# Shaping a nanobody against an HPt domain

The target is an HPt (histidine phosphotransfer) domain-containing protein from Dialister. The binding site spans several helices and nearby loops, mixing hydrophobic and charged side chains. All structures and binding outcomes here are computed predictions, not measurements.

Target sequence: MNIEACYNKMGADYAEVKSRLPSDAFIKRFALKFLDDPTFALLEKSLAEENVDEAFRAAHTLKGITQNLGFSQLSPLSIEITEILRQGTMDGTDTLFPQLKEKYDMTVACIKEVDE

Starting nanobody: QVQLQESGGGLVQAGSSLRLACAATGSVSSIDGMGWYRQAPGKQRGMVAIIFSDGYTEYADSVKGRFTISRDNAKNTVYLQMNSLKPEDTATYYCHAFRWTFGYDDSGAYDYWGQGTQVTVSS

In silico complex, binder last:
């Protein structure tokens, strides 16, 4: 599957991403690198350990990654969790994190189908 | 900040070779990829070749087997070896660098462009 088809399958707007990033090759390369990015795992671990400061840093980083790559199914949830953690609390993250994980898993599954 | 300087363009006959160079200066340790794009009159700018910091390369189909991108990390310079040049390779060739940063206070994707160097291939 090419990278444009991958974006369409995940429910993202490839034309918008293409308007900001320099080529299909760059978009594809960075989307593939997302598979090896440790930020989501760090967020999950930090939430389980109730380490609000580290969870905030991971969520804020994930927000930046998903916005830059145009993962529009992920980025709104990453924004919401970031704002909760910015306030120094985990109230509401037990509801939001499973939704974020569902979208993360779907996004990763789509990217794994891209022809390298 | 990254600045890019191209060199090596010129006028050559079909079948000839040229080597383009692009030297990067400034915040070069954070560059994730560099490459070459070209634009012929009346056409859109298109990718020619990209080399990423981990060594991964990608080429436009029209140049595969004829063009080779390489990088000298010590000089922060990428090269485009262009063999078996054709009139359709005539274009302005632009160096491009791409930087992706993640962080609490510095997050974003940034790109940088050179001023371009002309390659003209006569039949």
């Amino acid at each position: 599957m090419n990278i444009e088809a991958c974006y369409n399958k995940m429910g993202a707007d490839y034309a918008e991403v293409k308007s900001r990033l320099p080529s299909d090759a760059f978009i594809k390369r960075f989307a593939l690198k997302f598979l090896d990015d440790p930020t989501f795992a760090l967020l999950e671990k930090s939430l389980a350990e109730e380490n609000v400061d580290e969870a905030f840093r991971a969520a804020h980083t994930l927000k930046g990654i998903t916005q830059n790559l145009g993962f529009s199914q992920l980025s709104p949830l990453s924004i919401e969790i970031t704002e909760i953690l910015r306030q120094g609390t985990m109230d509401g993250t037990d509801t939001l994190f499973p939704q974020l994980k569902e979208k993360y898993d779907m996004t990763v599954a789509c990217i794994k189908e891209v022809d390298e | 900040q990254v600045q890019l300087q191209e060199s090596g363009g010129g006028l050559v006959q079909a079948g000839s070779s040229l080597r383009l160079a692009c030297a990067a200066t400034g915040s070069v340790s954070s560059i994730d990829g560099m490459g070459w794009y070209r634009q012929a009159p009346g056409k859109q700018r298109g990718m020619v070749a990209i080399i990423f910091s981990d060594g991964y390369t990608e080429y436009a189909d029209s140049v595969k087997g004829r063009f080779t991108i390489s990088r000298d990390n010590a000089k922060n310079t990428v090269y485009l070896q262009m063999n078996s040049l054709k009139p359709e390779d005539t274009a302005t060739y632009y160096c491009h660098a791409f930087r992706w940063t993640f962080g609490y206070d510095d997050s974003g994707a940034y790109d940088y462009w050179g001023q371009g160097t002309q390659v003209t291939v006569s039949s």

Numbering runs sequentially along each chain, not by an antibody scheme. Every trial edits the working design, the best binder so far, and is compared with it.

## Around target F26

Trial 1 makes G33->V in CDR1 and S107->I in CDR3. G33 only grazes target F26, and S107 grazes target G64 and N68. Probably, the pair leaves the binder holding about as tightly, so neither edit is kept. V33 packs against target F26 and F30, and I107 against T61, but the pose shifts and binder H96 loses its packing. Gains and losses may cancel.

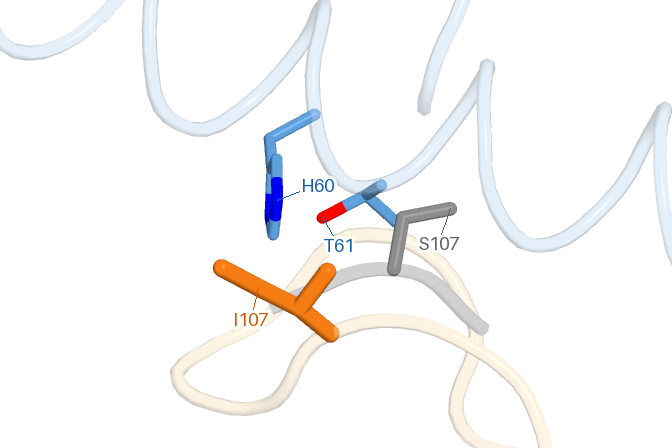
S107->I near target H60 and T61, with the old side chain gray, the new one orange and target residues blue. Only one of the repeated predictions is pictured each time, with dashes for its possible hydrogen bonds; the text goes by what most predictions agree on, which may be fewer bonds.

Trial 2 combines I50->M and D111->Y. I50 rests against target F26, while D111 brushes target P22. For this variant, predicted binding strength shrinks. No reliable pose emerges, so contacts cannot explain why, though flexible methionine might support F26 less well than branched isoleucine.

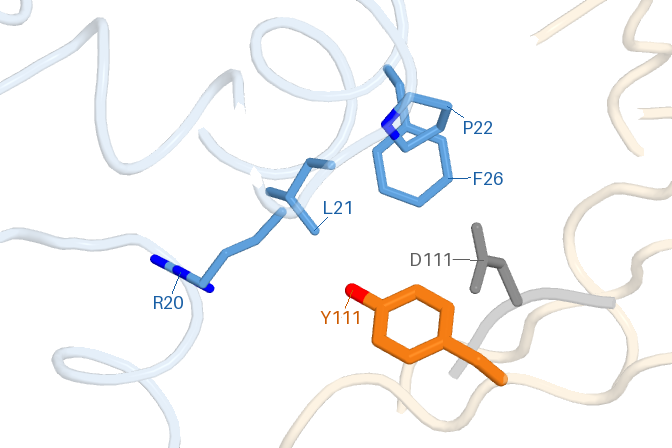
D111->Y beside target R20, L21, P22 and F26.

Trial 3 brings D32->V, F52->Y, G108->S and A109->S. D32 contacts target F30, and F52 lies against target F26 and R29. G108 and A109 skim target N68, with A109 also near L21. Together, these edits are a predicted setback for binding. The binder cannot be placed with confidence, and no single edit can be blamed.

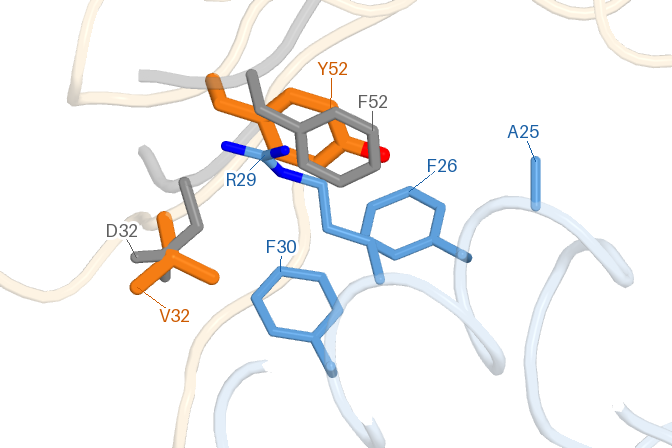
F52->Y and D32->V with target A25, F26, R29 and F30.

Trial 4 changes only that neighbor of target F26 and R29, with F52->L. Following the edit, the modelled complex shows essentially unchanged binding, and F52 stays. Leucine reaches both of the same residues, suggesting that hydrophobic packing matters more here than an aromatic ring.

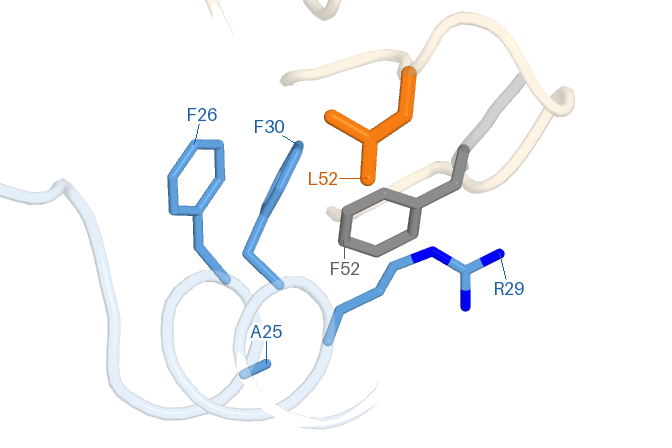
F52->L facing target A25, F26, R29 and F30.

## The CDR3 tip and the CDR2 edge

Trial 5 makes F102->N and G103->S. F102 leans on target I65, and G103 lightly meets target H60. Should both edits be made, recognition is expected to continue largely unaltered, so they are set aside. N102 still touches I65 and hydrogen-bonds to target N68, as does the backbone of binder T101, while S103 has no stable partner. Polar bonds may make up for the lost ring.

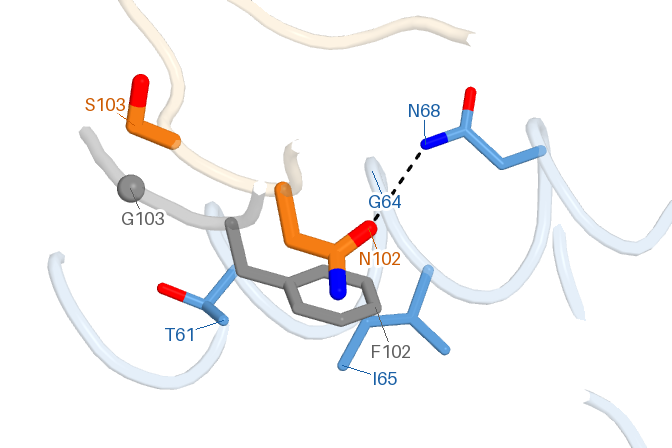
F102->N and G103->S near target T61, G64, I65 and N68.

Trial 6 evaluates D54->T and A109->V. D54 forms a salt bridge with target R29, and A109 sits at the fringe of target L21 and N68. This binder is predicted to bind more weakly than the working design, and its pose is uncertain. Threonine cannot supply the charge that pairs with R29, a plausible cost, but the bulkier valine could also contribute.

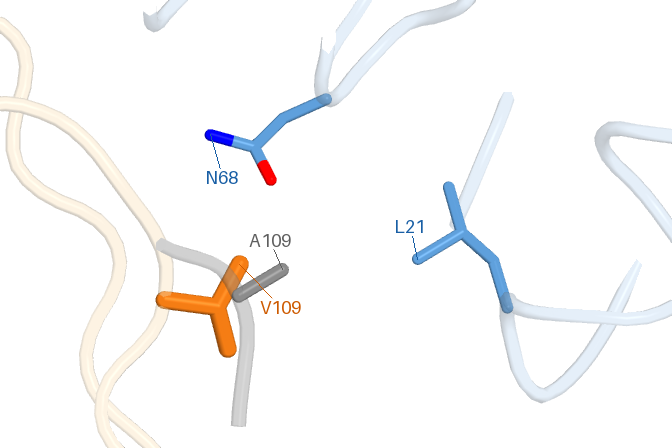
A109->V beside target L21 and N68.

Trial 7 pairs F52->W with Y104->S. F52 covers target F26 and R29, while Y104 packs against target F56 and H60 and makes a backbone hydrogen bond to H60. Probably, the pair leaves the binder holding less tightly. With no dependable pose, crowding by tryptophan and loss of the tyrosine's surface both remain possible causes.

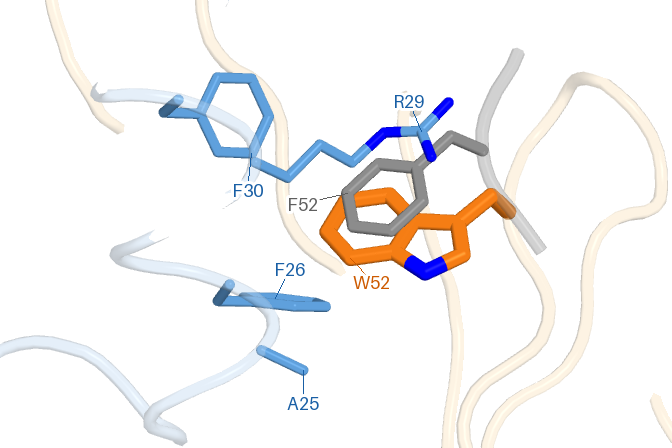
F52->W with target A25, F26, R29 and F30.

Trial 8 introduces E58->R and G103->R. E58 contacts target A25, and G103 just reaches target H60. For this variant, computed binding strength falls, and no convincing pose forms. Arginine at binder position 58 may be unwelcome near target K28 and R29, though the second arginine could matter as much.

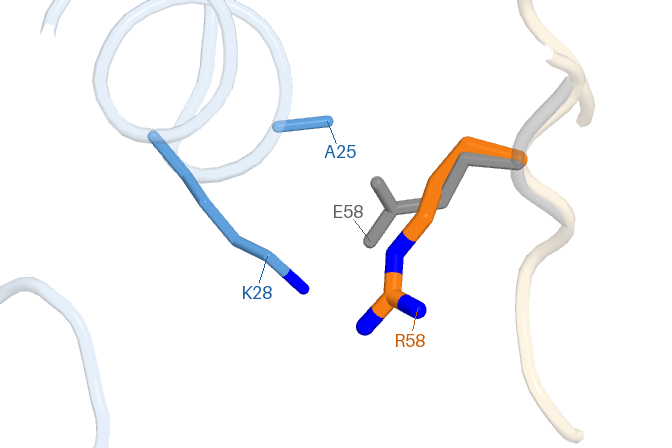
E58->R near target A25 and K28, overlaid on the earlier pose.

Trial 9 makes I50->F and E58->D, whose original side chains touch target F26 and A25, respectively. Introduced into this binder, they are predicted to be roughly neutral and are not retained. F50 still meets F26, but the shorter D58 only skims target S23 and A25. In a shifted pose, binder F52 gains target F30 while binder F102 loses target I65, apparently an even trade.

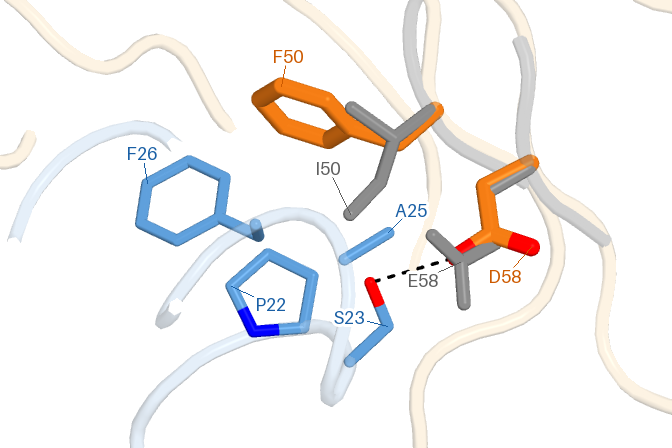
I50->F and E58->D with target P22, S23, A25 and F26.

## CDR3 and CDR1 around target F30

Trial 10 combines G33->V, W100->L, F102->L and S107->I. W100 lies against target F30, I65 and L69, and F102 against I65. G33 grazes target F26, and S107 grazes G64 and N68. Following these edits, the complex shows improved predicted binding, and all four enter the working design.

The pose shifts. L100 keeps the tryptophan's partners and adds packing and a backbone hydrogen bond to target N68. V33 meets target F26 and F30, while L102 and I107 contribute little direct contact. Since G33->V and S107->I were neutral together in trial 1, the smaller leucines may let the loop settle better, alone or in concert with those edits.

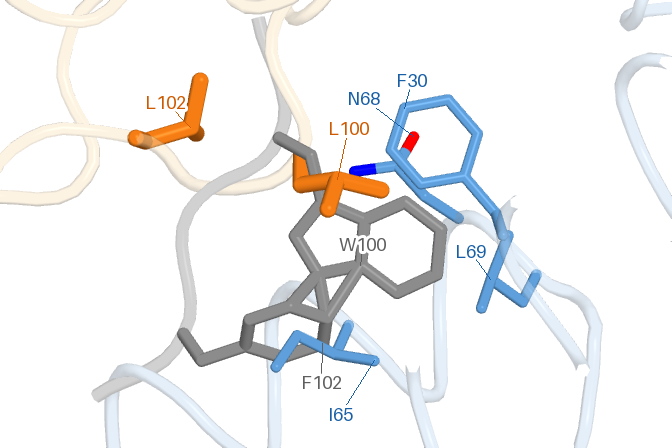
W100->L and F102->L among target F30, I65, N68 and L69.

Trial 11 makes D106->N and Y110->L. In the current pose, D106 hydrogen-bonds to target H60 and forms salt bridges with target K63 and R86, while Y110 rests on target N68. Should both be made, recognition is expected to deteriorate. L110 still reaches N68, but N106 has no lasting contact, and binder Y104 loses target F56. Removing the charge is the likelier cause, although it is not tested alone.

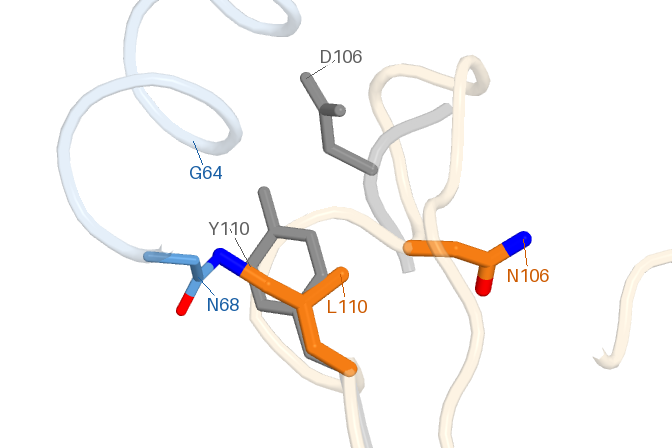
Y110->L and D106->N with target G64 and N68.

Trial 12 evaluates D32->N, at a residue touching target F30. This binder is predicted to bind more strongly than the working design and replaces it. N32 contacts both F26 and F30 of the target. As the pose shifts, binder L100 gains F26 and L102 gains I65, while V33 and F52 lose F30. A neutral amide is probably easier to bury against phenylalanines than a charged carboxylate.

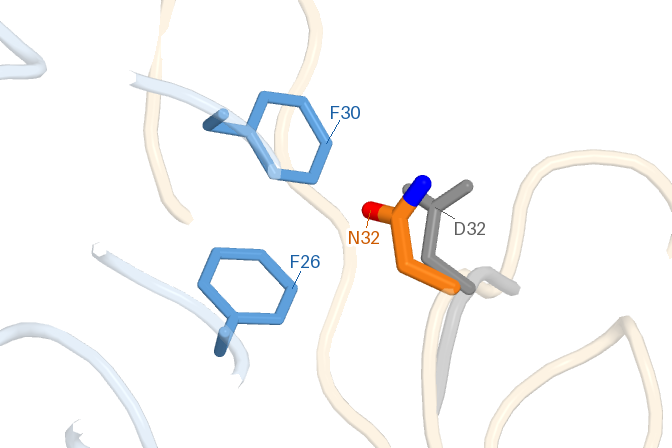
D32->N beside target F26 and F30.

Trial 13 makes G103->S and D111->S, neither of which starts with a stable target contact. Probably, the pair leaves the binder holding more tightly, and both are carried forward. S103 only brushes target T61, and S111 has no steady partner. However, binder D105 gains a backbone hydrogen bond to T61, and I107 packs against it. The benefit looks indirect, perhaps through loop shape, and cannot be assigned to either serine.

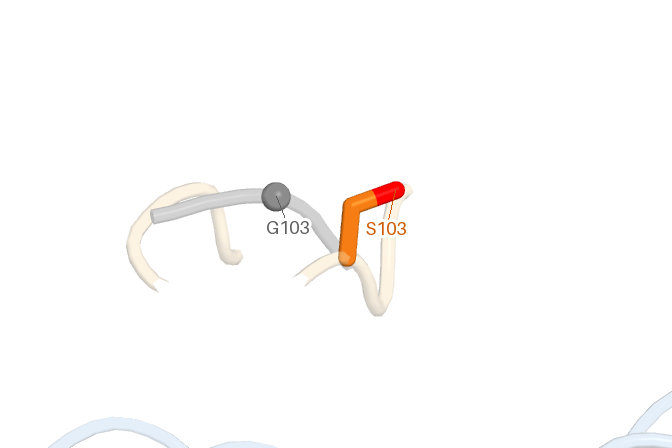
A close-up of G103->S, with no target residue near enough to draw.

## The aromatic residues of CDR2 and CDR3

Trial 14 makes Y56->R, replacing a ring that lies against target A25 and R29. For this variant, predicted binding strength drops sharply. R56 puts a positive charge close to R29, so repulsion and lost packing are the likely reasons. Farther away, binder Y104 and D105 lose their hold on target T61.

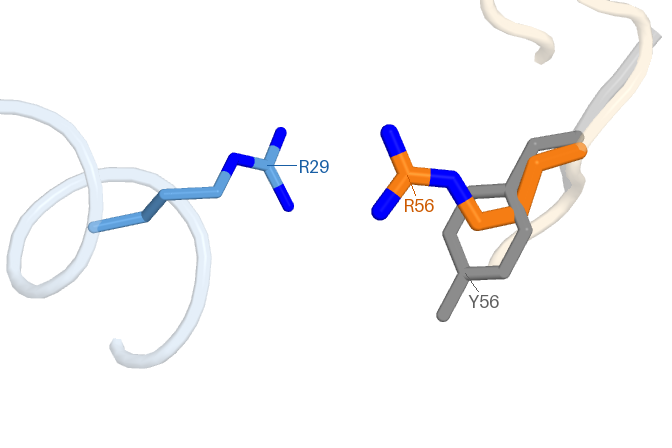
Y56->R next to target R29.

Trial 15 combines F98->D, S103->Q, Y104->N and A109->V. F98 packs against target L21, P22 and F26. Y104 now nestles among target T39, L42, R57, A58 and T61 and hydrogen-bonds to E54. S103 and A109 graze target T61 and N68, respectively. These edits are a large predicted setback, leaving no trustworthy pose. Swapping two well-packed rings for small polar groups is a plausible cause, but the individual effects are unresolved.

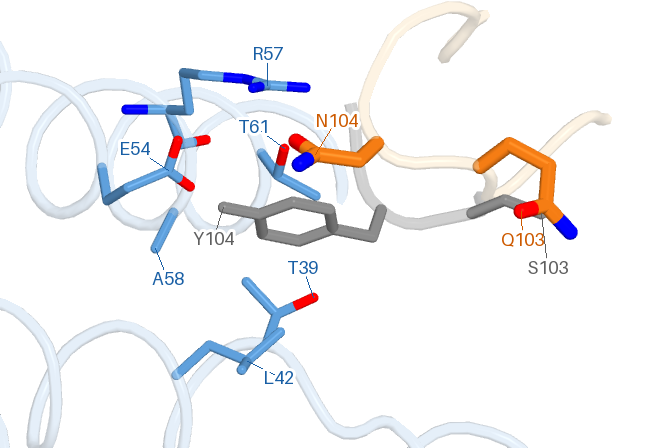
Y104->N and S103->Q overlaid on the earlier pose, with target T39, L42, E54, R57, A58 and T61.

Trial 16 makes F98->Y, again at the ring against target L21, P22 and F26. Following the edit, the modelled complex binds about as before, and F98 remains. Tyrosine keeps the same partners, so its hydroxyl seems tolerated without adding anything.

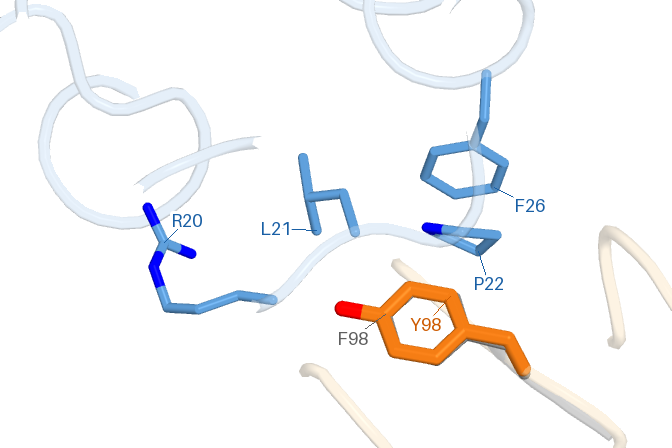
F98->Y with target R20, L21, P22 and F26.

## What this target wants

The best design comes from trial 13 and carries D32->N, G33->V, W100->L, F102->L, G103->S, S107->I and D111->S. It is predicted to bind far better than the starting nanobody, with a confidently modelled interface.

Final sequence: QVQLQESGGGLVQAGSSLRLACAATGSVSSINVMGWYRQAPGKQRGMVAIIFSDGYTEYADSVKGRFTISRDNAKNTVYLQMNSLKPEDTATYYCHAFRLTLSYDDIGAYSYWGQGTQVTVSS

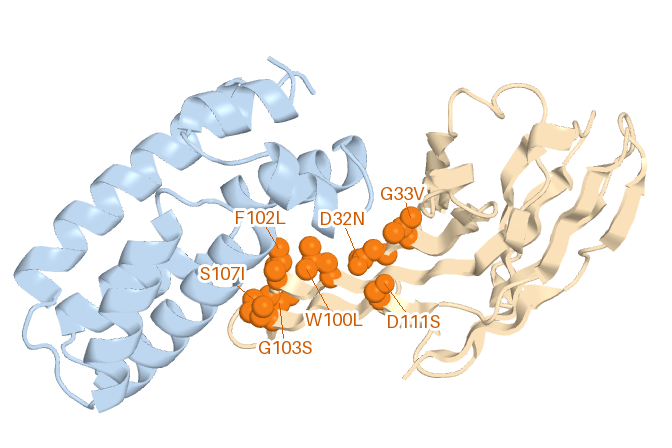
The final complex, with the target pale blue, the binder pale orange and changed side chains as orange spheres.

The predictions favor hydrophobic cover over target F26, F30 and their neighbors, supplied by binder V33, F52, F98, L100 and L102. Bigger is not necessarily better: leucines serve at 100 and 102, leucine can stand in at 52, and either phenylalanine or tyrosine suits 98. Beside this patch, neutral asparagine is preferred to aspartate at 32.

Around it, the favored design pairs binder D54 with target R29, lays Y56 alongside, and hydrogen-bonds E58 to target S23. In CDR3, Y104 packs among target T39, L42 and A58 and bonds to E54, D105 pairs with R57, and I107 rests on T61 and G64.

The clearest thing the predictions disfavor is a positive charge at binder position 56, facing target R29. With less certainty, because those edits came in groups, they also argue against removing the acids at 54 and 106 or replacing the rings at 98 and 104 with small polar side chains.